The target is a ligand binding domain from an alphaproteobacterial transcription regulator of the AsnC/Lrp family, whose members commonly respond to amino acids. Target sequence: MICDYVALLDARAVDRRTTVFVEISLSGQADETLAAFEREVSRIPDVLECHLMAGTADYLLKVAAADTDDFARIHRKYLATLPGVAQLQSSFALRTVFKTTALPL

The binder is a minibinder of 65 residues. Starting sequence: SKAAKKLIRLAKRILKQLASDDILEARIELYEDEEKNKVEAKLPLIIRINGKPIEDEFIFVAELQ

The two are predicted to dock like this:
């Protein structure tokens, strides 16, 4: 089933060569705090994925940036200012071992 | 090592971009593991955003050459 029409782009072709994984911990776990965070993070186009985690961090984000300077801008302007954020940890990907958008059928 | 120096430069570049007046604490920690061909730089910091101190950390990994 095809849900939407999308264009699959090479990250190098659109100057998005840096992948950063960001773990975020919120100051509280109230439903309202989670909802506010999730609403605002969904508006950030540089954030490709946002996962609610069962571990030590509350959320895991996958962020695409052109380089480290671009990520520092995204981090300061959009990520660190998200509602409820108490702690962040950003890990820069060493290399992508593989990536696929095709589901095995 | 060359990889370690590169990661230190990246960490310093991040500190410069974060507007130093808001950084309350920062340090660069470096870890080399020759068996796993790996060097890791951690930049734990505390930064004030909208008047609020936030714990933050940047982690960079590279292979030893």
């Amino acid at each position: 089933m095809i849900c939407d029409y999308v264009a699959l782009l090479d990250a190098r072709a659109v100057d998005r060569r840096t992948t950063v994984f960001v773990e975020i911990s919120l100051s509280g776990q109230a439903d309202e705090t989670l909802a506010a965070f999730e609403r605002e993070v969904s508006r950030i186009p540089d954030v490709l994925e946002c996962h609610l985690m069962a571990g030590t961090a509350d959320y895991l984000l996958k962020v695409a940036a052109a380089d480290t300077d671009d990520f520092a801008r995204i981090h300061r302007k959009y990520l660190a200012t998200l509602p409820g954020v108490a702690q962040l940890q950003s890990s820069f990907a060493l290399r992508t071992v593989f990536k696929t958008t095709a589901l095995p059928l | 090592s060359k990889a370690a120096k590169k990661l230190i430069r990246l960490a310093k570049r991040i500190l410069k971009q974060l507007a130093s007046d808001d950084i309350l604490e920062a340090r660069i920690e470096l870890y080399e593991d020759e068996e796993k061909n790996k060097v890791e730089a951690k930049l734990p910091l505390i930064i004030r955003i909208n008047g609020k101190p936030i714990e933050d950390e940047f982690i960079f990994v590279a292979e030893l050459q």

The site on the target combined a helix, bearing D69, A72 and H75, with an exposed strand running from A86 to F92 and the loop residues A80, T81 and V85 nearby. In the starting model, the binder's strand 3 paired with the target strand through the backbones of E55, E57 and I59. F58 packed against F71, H75, S90 and F92, F60 against F92, and I59 against Q89 and S91. From the binder's helix 1, R13 formed a salt bridge with D69. Every structure and every change in binding described here was computed, not measured.

The first candidate carried the substitutions E55R+I59L. It ranked worse than the starting design, which was retained. R55 kept the backbone pairing with A86 and L88 and the packing on Q87 that E55 had provided. L59 also kept its backbone bonds, to S90 and F92, but its side chain packed only on S91, no longer on Q89. That lost packing may have contributed, though the pair was not separated.

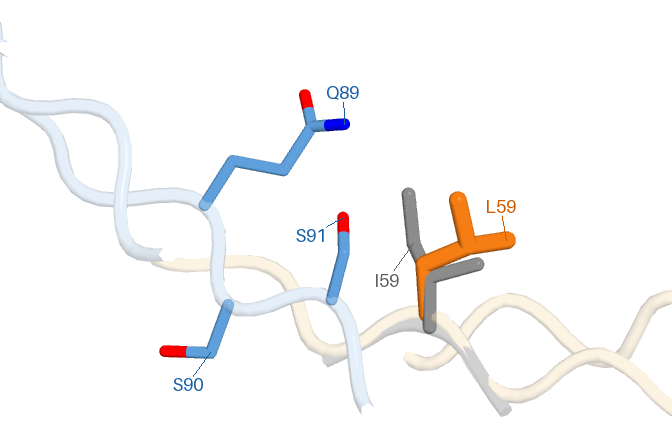
Close-up of I59L, with the old side chain in gray, the new one in orange and target residues Q89, S90 and S91 in blue. Each close-up shows one of several predicted models, with close polar atoms joined by dashes; the discussion ignores those that don't recur across predictions.

D56S+V61P came next. This candidate ranked better and became the best design so far. S56 preserved the hydrogen bond that D56 had made to H75, while P61 packed on F92 and L94, where V61 had made only slight contact with L94. K52 lost its hydrogen bond to the backbone of V85, and E57 its packing on Q89. The added nonpolar contact at position 61 probably helped, but the share of each substitution is unknown.

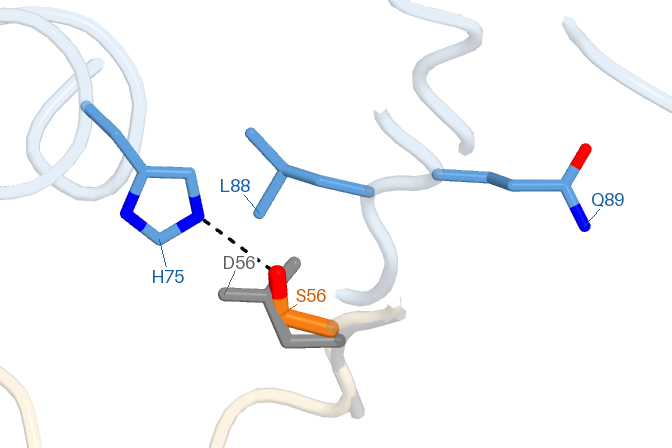
Close-up of D56S beside target residues H75, L88 and Q89.

The next candidate shortened two isoleucines, I49V+I54V, and ranked about the same, so it was not carried forward. V49 still packed on A80 and T81. V54 touched V85 only lightly, where I54 had packed firmly, but S56 gained packing on L88. The small loss of nonpolar bulk was perhaps offset by that gain.

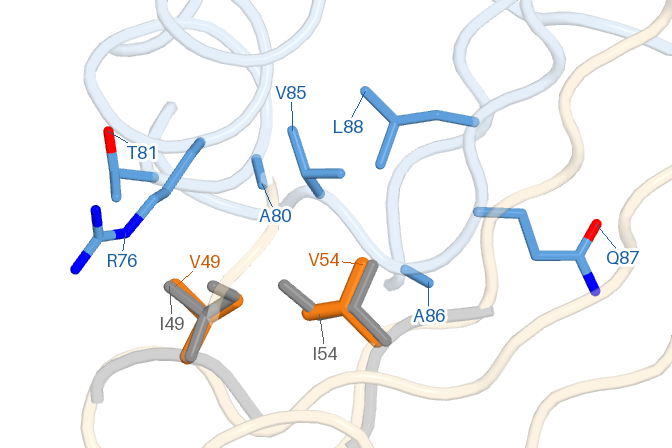
Close-up of I49V and I54V with target residues R76, A80, T81, V85, A86, Q87 and L88.

E55L+F58S altered two neighbors on strand 3. The candidate ranked far worse and was dropped. Before the change, E55 bonded to and packed on Q87, and F58 filled the space between F71, H75, S90 and F92. The model of the variant was too uncertain for its contacts to be read. Serine is far smaller than phenylalanine and has no ring, so losing F58 is a likely cause, although E55L came with it.

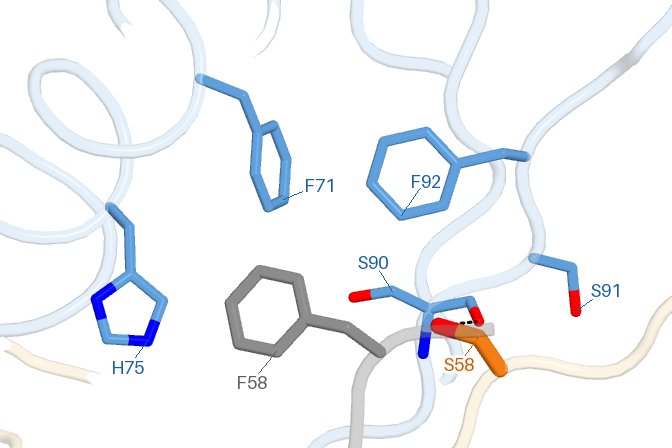
Close-up of F58S with target residues F71, H75, S90, S91 and F92.

With R13N+I59Y+F60W, the candidate ranked worse, and the best design so far stood. N13 replaced the salt bridge to D69 with a hydrogen bond. Y59 kept its backbone pairing and its packing on S91 but lost Q89, while W60 still packed on F92. Asparagine carries no charge to match D69, which may account for part of the drop; the three substitutions cannot be told apart.

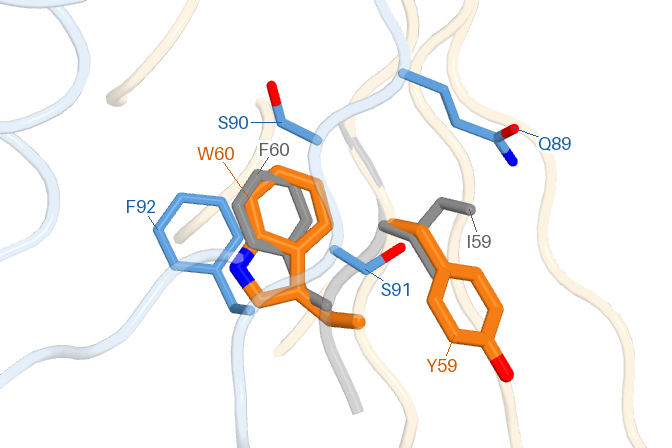
Close-up of I59Y and F60W with target residues Q89, S90, S91 and F92.

The candidate with I54M+I59S also ranked worse and was set aside. M54 reached more of the target than I54 had, packing on A80 and L88 as well as V85. S59 retained the backbone bonds to S90 and F92 and the packing on S91, but again the contact with Q89 disappeared. Serine offers little nonpolar surface, so position 59 is the likelier source of the loss.

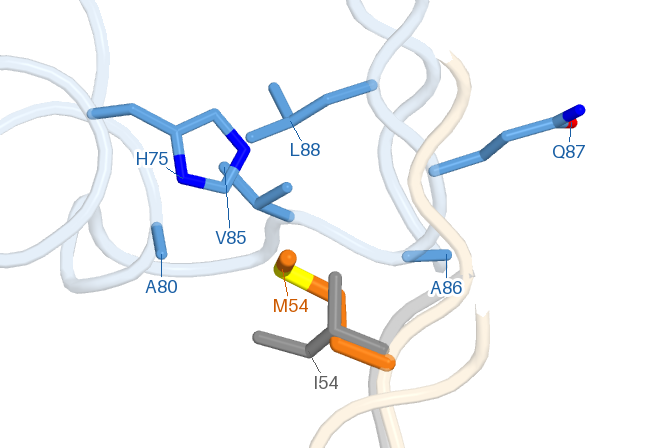
Close-up of I54M with target residues H75, A80, V85, A86, Q87 and L88.

S56M+F60E exchanged a small polar residue for a larger nonpolar one and an aromatic ring for a negative charge. It ranked far worse and was rejected. S56 had been bonded to H75 and F60 packed on F92; no reliable arrangement was predicted for the variant, so the fate of those contacts is unknown. A charged glutamate is a poor match for the ring of F92, which may explain part of the result.

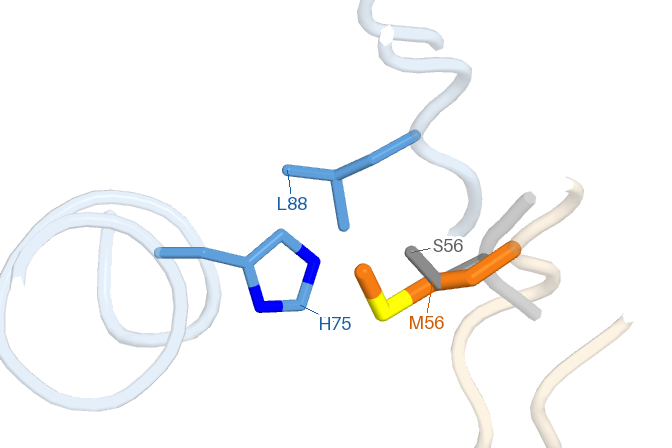
Close-up of S56M, laid onto the earlier design's pose, with target residues H75 and L88.

In D21M+V39A+E57T, the substitutions fell in a loop, on strand 2 and on strand 3. The candidate ranked better and became the best design so far. D21 had made no steady contact, whereas M21 packed on R76, as L18 now did too. T57 kept the backbone pairing with L88 and S90 but gave up the side-chain hydrogen bond to Q89. Position 39 touched nothing in either version. The new packing by the longer, nonpolar M21 may have helped, but no single substitution can be credited.

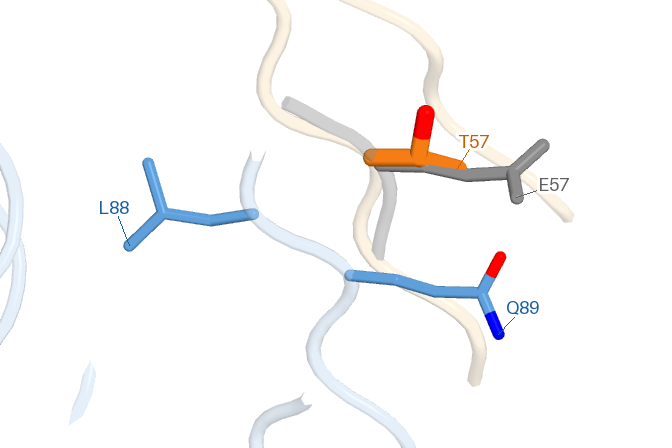
Close-up of E57T with target residues L88 and Q89.

S20A+F60L ranked about the same and was not adopted. S20 had only grazed R76, and A20 lost even that. L60 still packed on F92, as F60 had. Leucine is also nonpolar, which may be why the exchange was tolerated.

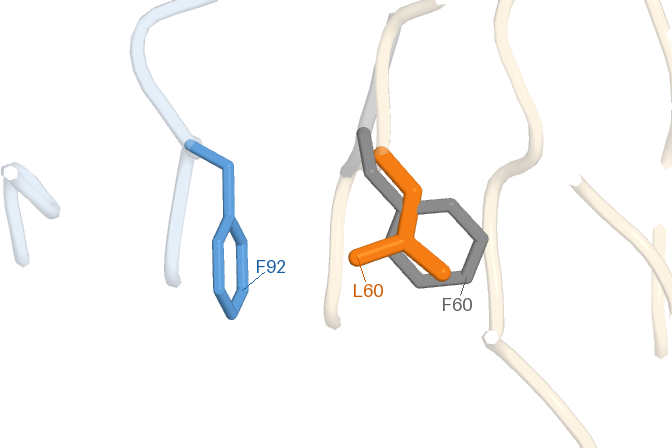
Close-up of F60L with target residue F92.

For I14H+L18S+T57W, too, the ranking was about the same, and the best design so far was kept. H14 packed on A72 instead of T68, and S18 lost the contacts L18 had made with A72 and R76. W57 held the backbone pairing and added packing on Q89, while M21 gained H75 and F58 lost F92. These gains and losses may roughly have canceled.

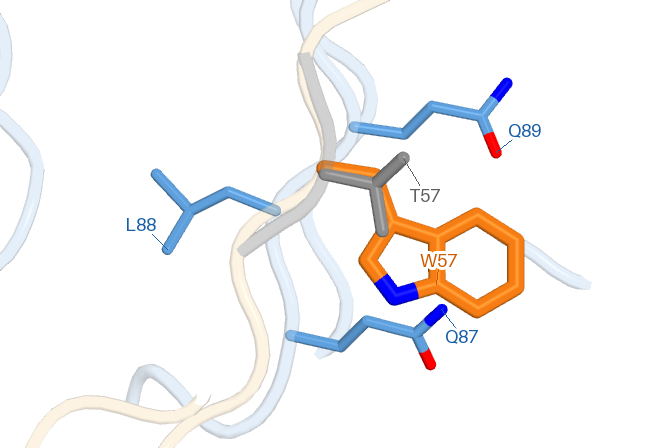
Close-up of T57W with target residues Q87, L88 and Q89.

The candidate R13I+F58Y ranked worse and was discarded. I13 still packed on D69 but could not form the salt bridge. Y58 gained a hydrogen bond to H75, kept F71 and F92, and lost its packing on S90. Putting an uncharged side chain against D69 probably hurt, though the tyrosine may have contributed.

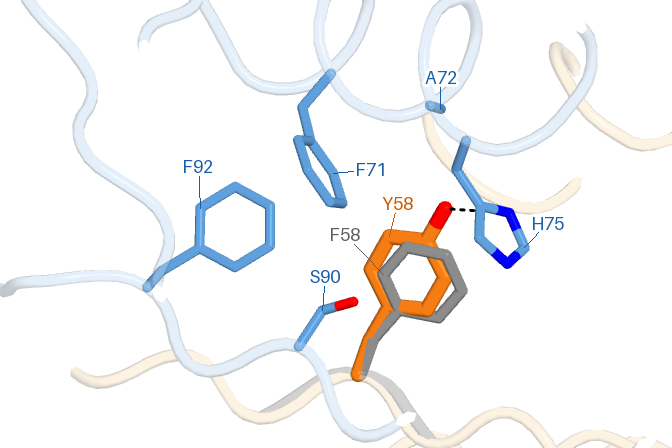
Close-up of F58Y with target residues F71, A72, H75, S90 and F92.

L10S+E55Q left the ranking about the same, and the design was not carried forward. L10 had only brushed T68, and S10 made no steady contact. Q55 kept the backbone bonds to A86 and L88, and its side chain now bonded to and packed on Q87. Why this visible gain brought no improvement is not clear from the contacts.

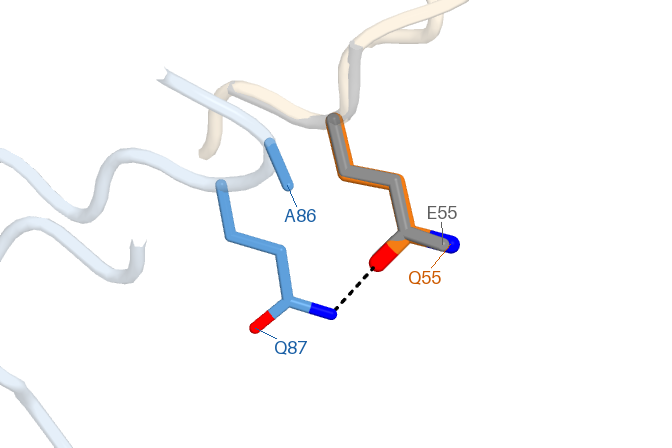
Close-up of E55Q with target residues A86 and Q87.

At the end of strand 3, P61R+A62V was tested. It ranked worse, so P61 and A62 stayed. R61 packed on L94 but no longer on F92, and V62 lost the faint touch A62 had made with L94. A charged arginine probably suits this nonpolar patch less well than proline.

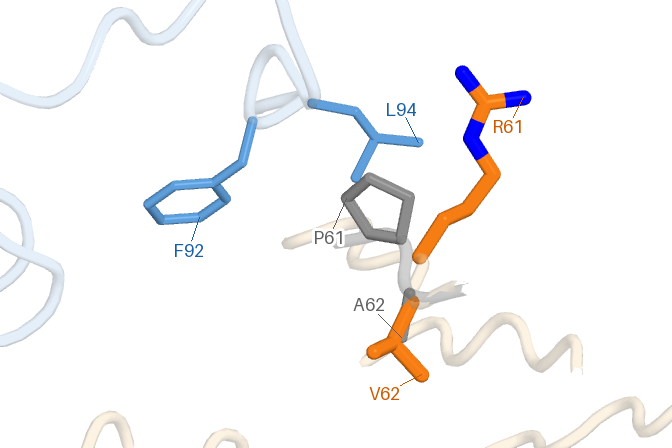
Close-up of P61R and A62V with target residues F92 and L94.

L10S+I14W+I59S ranked far worse and was abandoned. W14 packed on T68, F71, A72 and F92, many more residues than I14 had reached. Yet R13 lost its salt bridge with D69, Q17 its packing on A72, and S59 the contact with Q89. The bulk of tryptophan may have disturbed its neighbors, but I59S could have added to the fall.

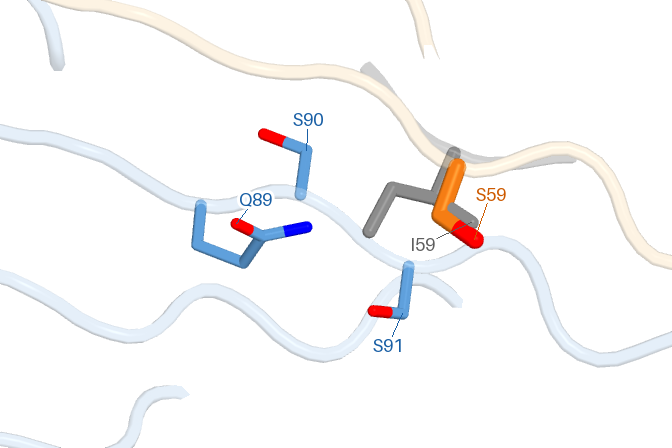
Close-up of I59S with target residues Q89, S90 and S91.

I14M+E55R brought arginine back to position 55, this time with I59 intact. The candidate ranked better and became the best design so far. M14 packed on A72 and F92 instead of T68, and R55 kept its backbone pairing while packing on Q87. L18 lost R76 and F58 lost F92. The longer side chains may have supplied useful new packing, but their effects were not separated.

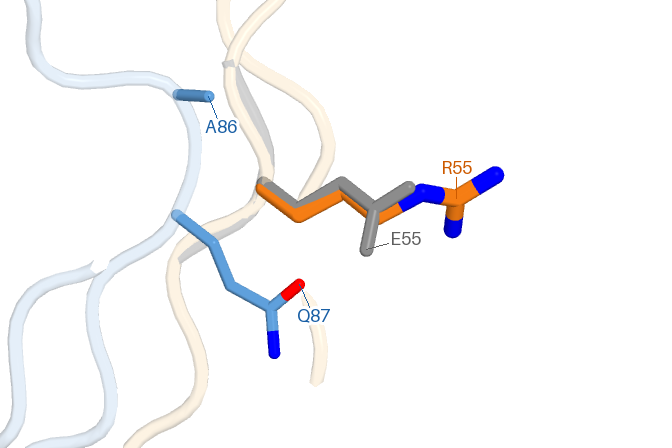
Close-up of E55R with target residues A86 and Q87.

L7A+S20G ranked worse and was not kept. L7 had no steady contact to lose, S20 gave up only its slight touch on R76, and M14 even gained packing on T68. The contacts therefore do not explain the drop; glycine's greater flexibility in the loop is one possibility.

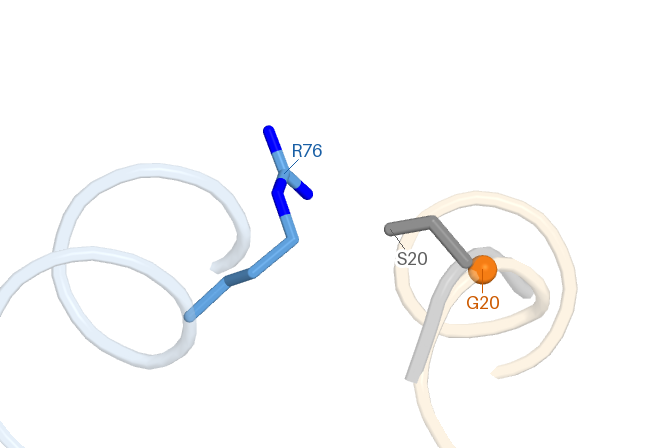
Close-up of S20G with target residue R76.

L18M+F58Y ranked far worse, and the best design so far was retained. M18 packed on A72, H75 and R76, more than L18 had, and Y58 held on to F71, H75 and S90. I54 lost A80 and A86. These contacts do not account for so large a fall, though tyrosine's added hydroxyl may be costly in this largely nonpolar pocket.

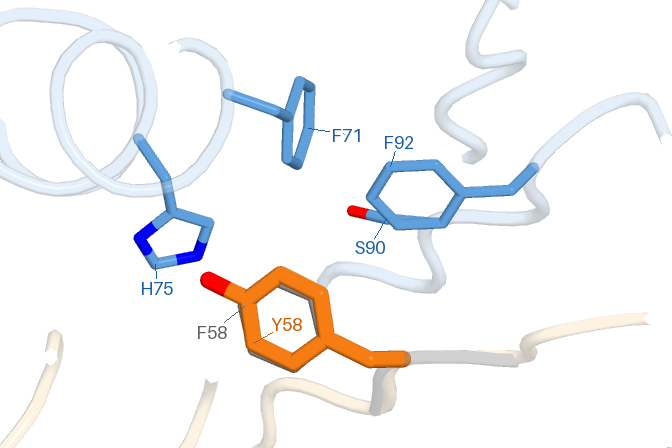
Close-up of F58Y with target residues F71, H75, S90 and F92.

The overall best was therefore the design carrying I14M, D21M, V39A, E55R, D56S, E57T and V61P, predicted to rank far better than the start. Final sequence: SKAAKKLIRLAKRMLKQLASMDILEARIELYEDEEKNKAEAKLPLIIRINGKPIRSTFIFPAELQ

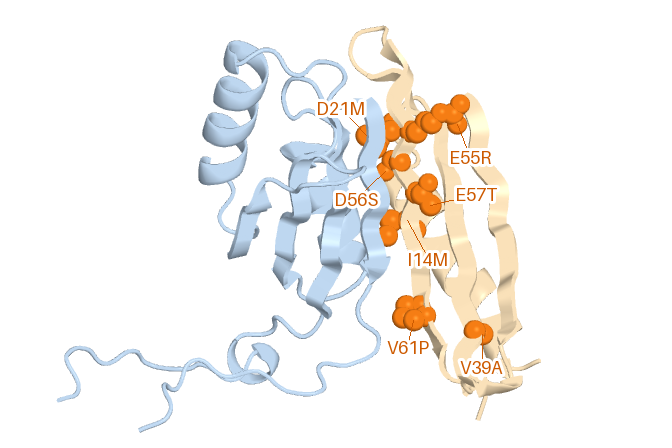
The whole final complex, with the target in pale blue, the binder in pale orange and the side chains that differ from the start as orange spheres.

Taken together, the predictions favor a binder whose strand 3 pairs with the target strand from A86 to F92 while its helix 1 covers D69 and A72. Phenylalanine is favored at position 58, against F71, H75 and S90: serine and tyrosine there appeared only in candidates that lost ground, always with a partner. Isoleucine is favored at 59, since leucine, tyrosine and serine each lost Q89 and never ranked better. Position 60 calls for a nonpolar side chain facing F92; leucine was tolerated, while glutamate came with a large loss. Proline suits 61, beside F92 and L94, better than arginine appeared to.

A positive charge at 13 is favored opposite D69, and a small polar serine at 56 beside H75. Position 55 is more permissive, accepting glutamine or arginine near Q87, and 57 tolerated both threonine and tryptophan. At 14, methionine is favored over a bulky tryptophan, and methionine at 21 offers packing on R76. The main things to avoid are a charge against F92, loss of the ring at 58 and loss of the positive charge facing D69. Because most substitutions were tested together, these remain predicted preferences rather than isolated effects, and extra contacts alone did not guarantee a better ranking.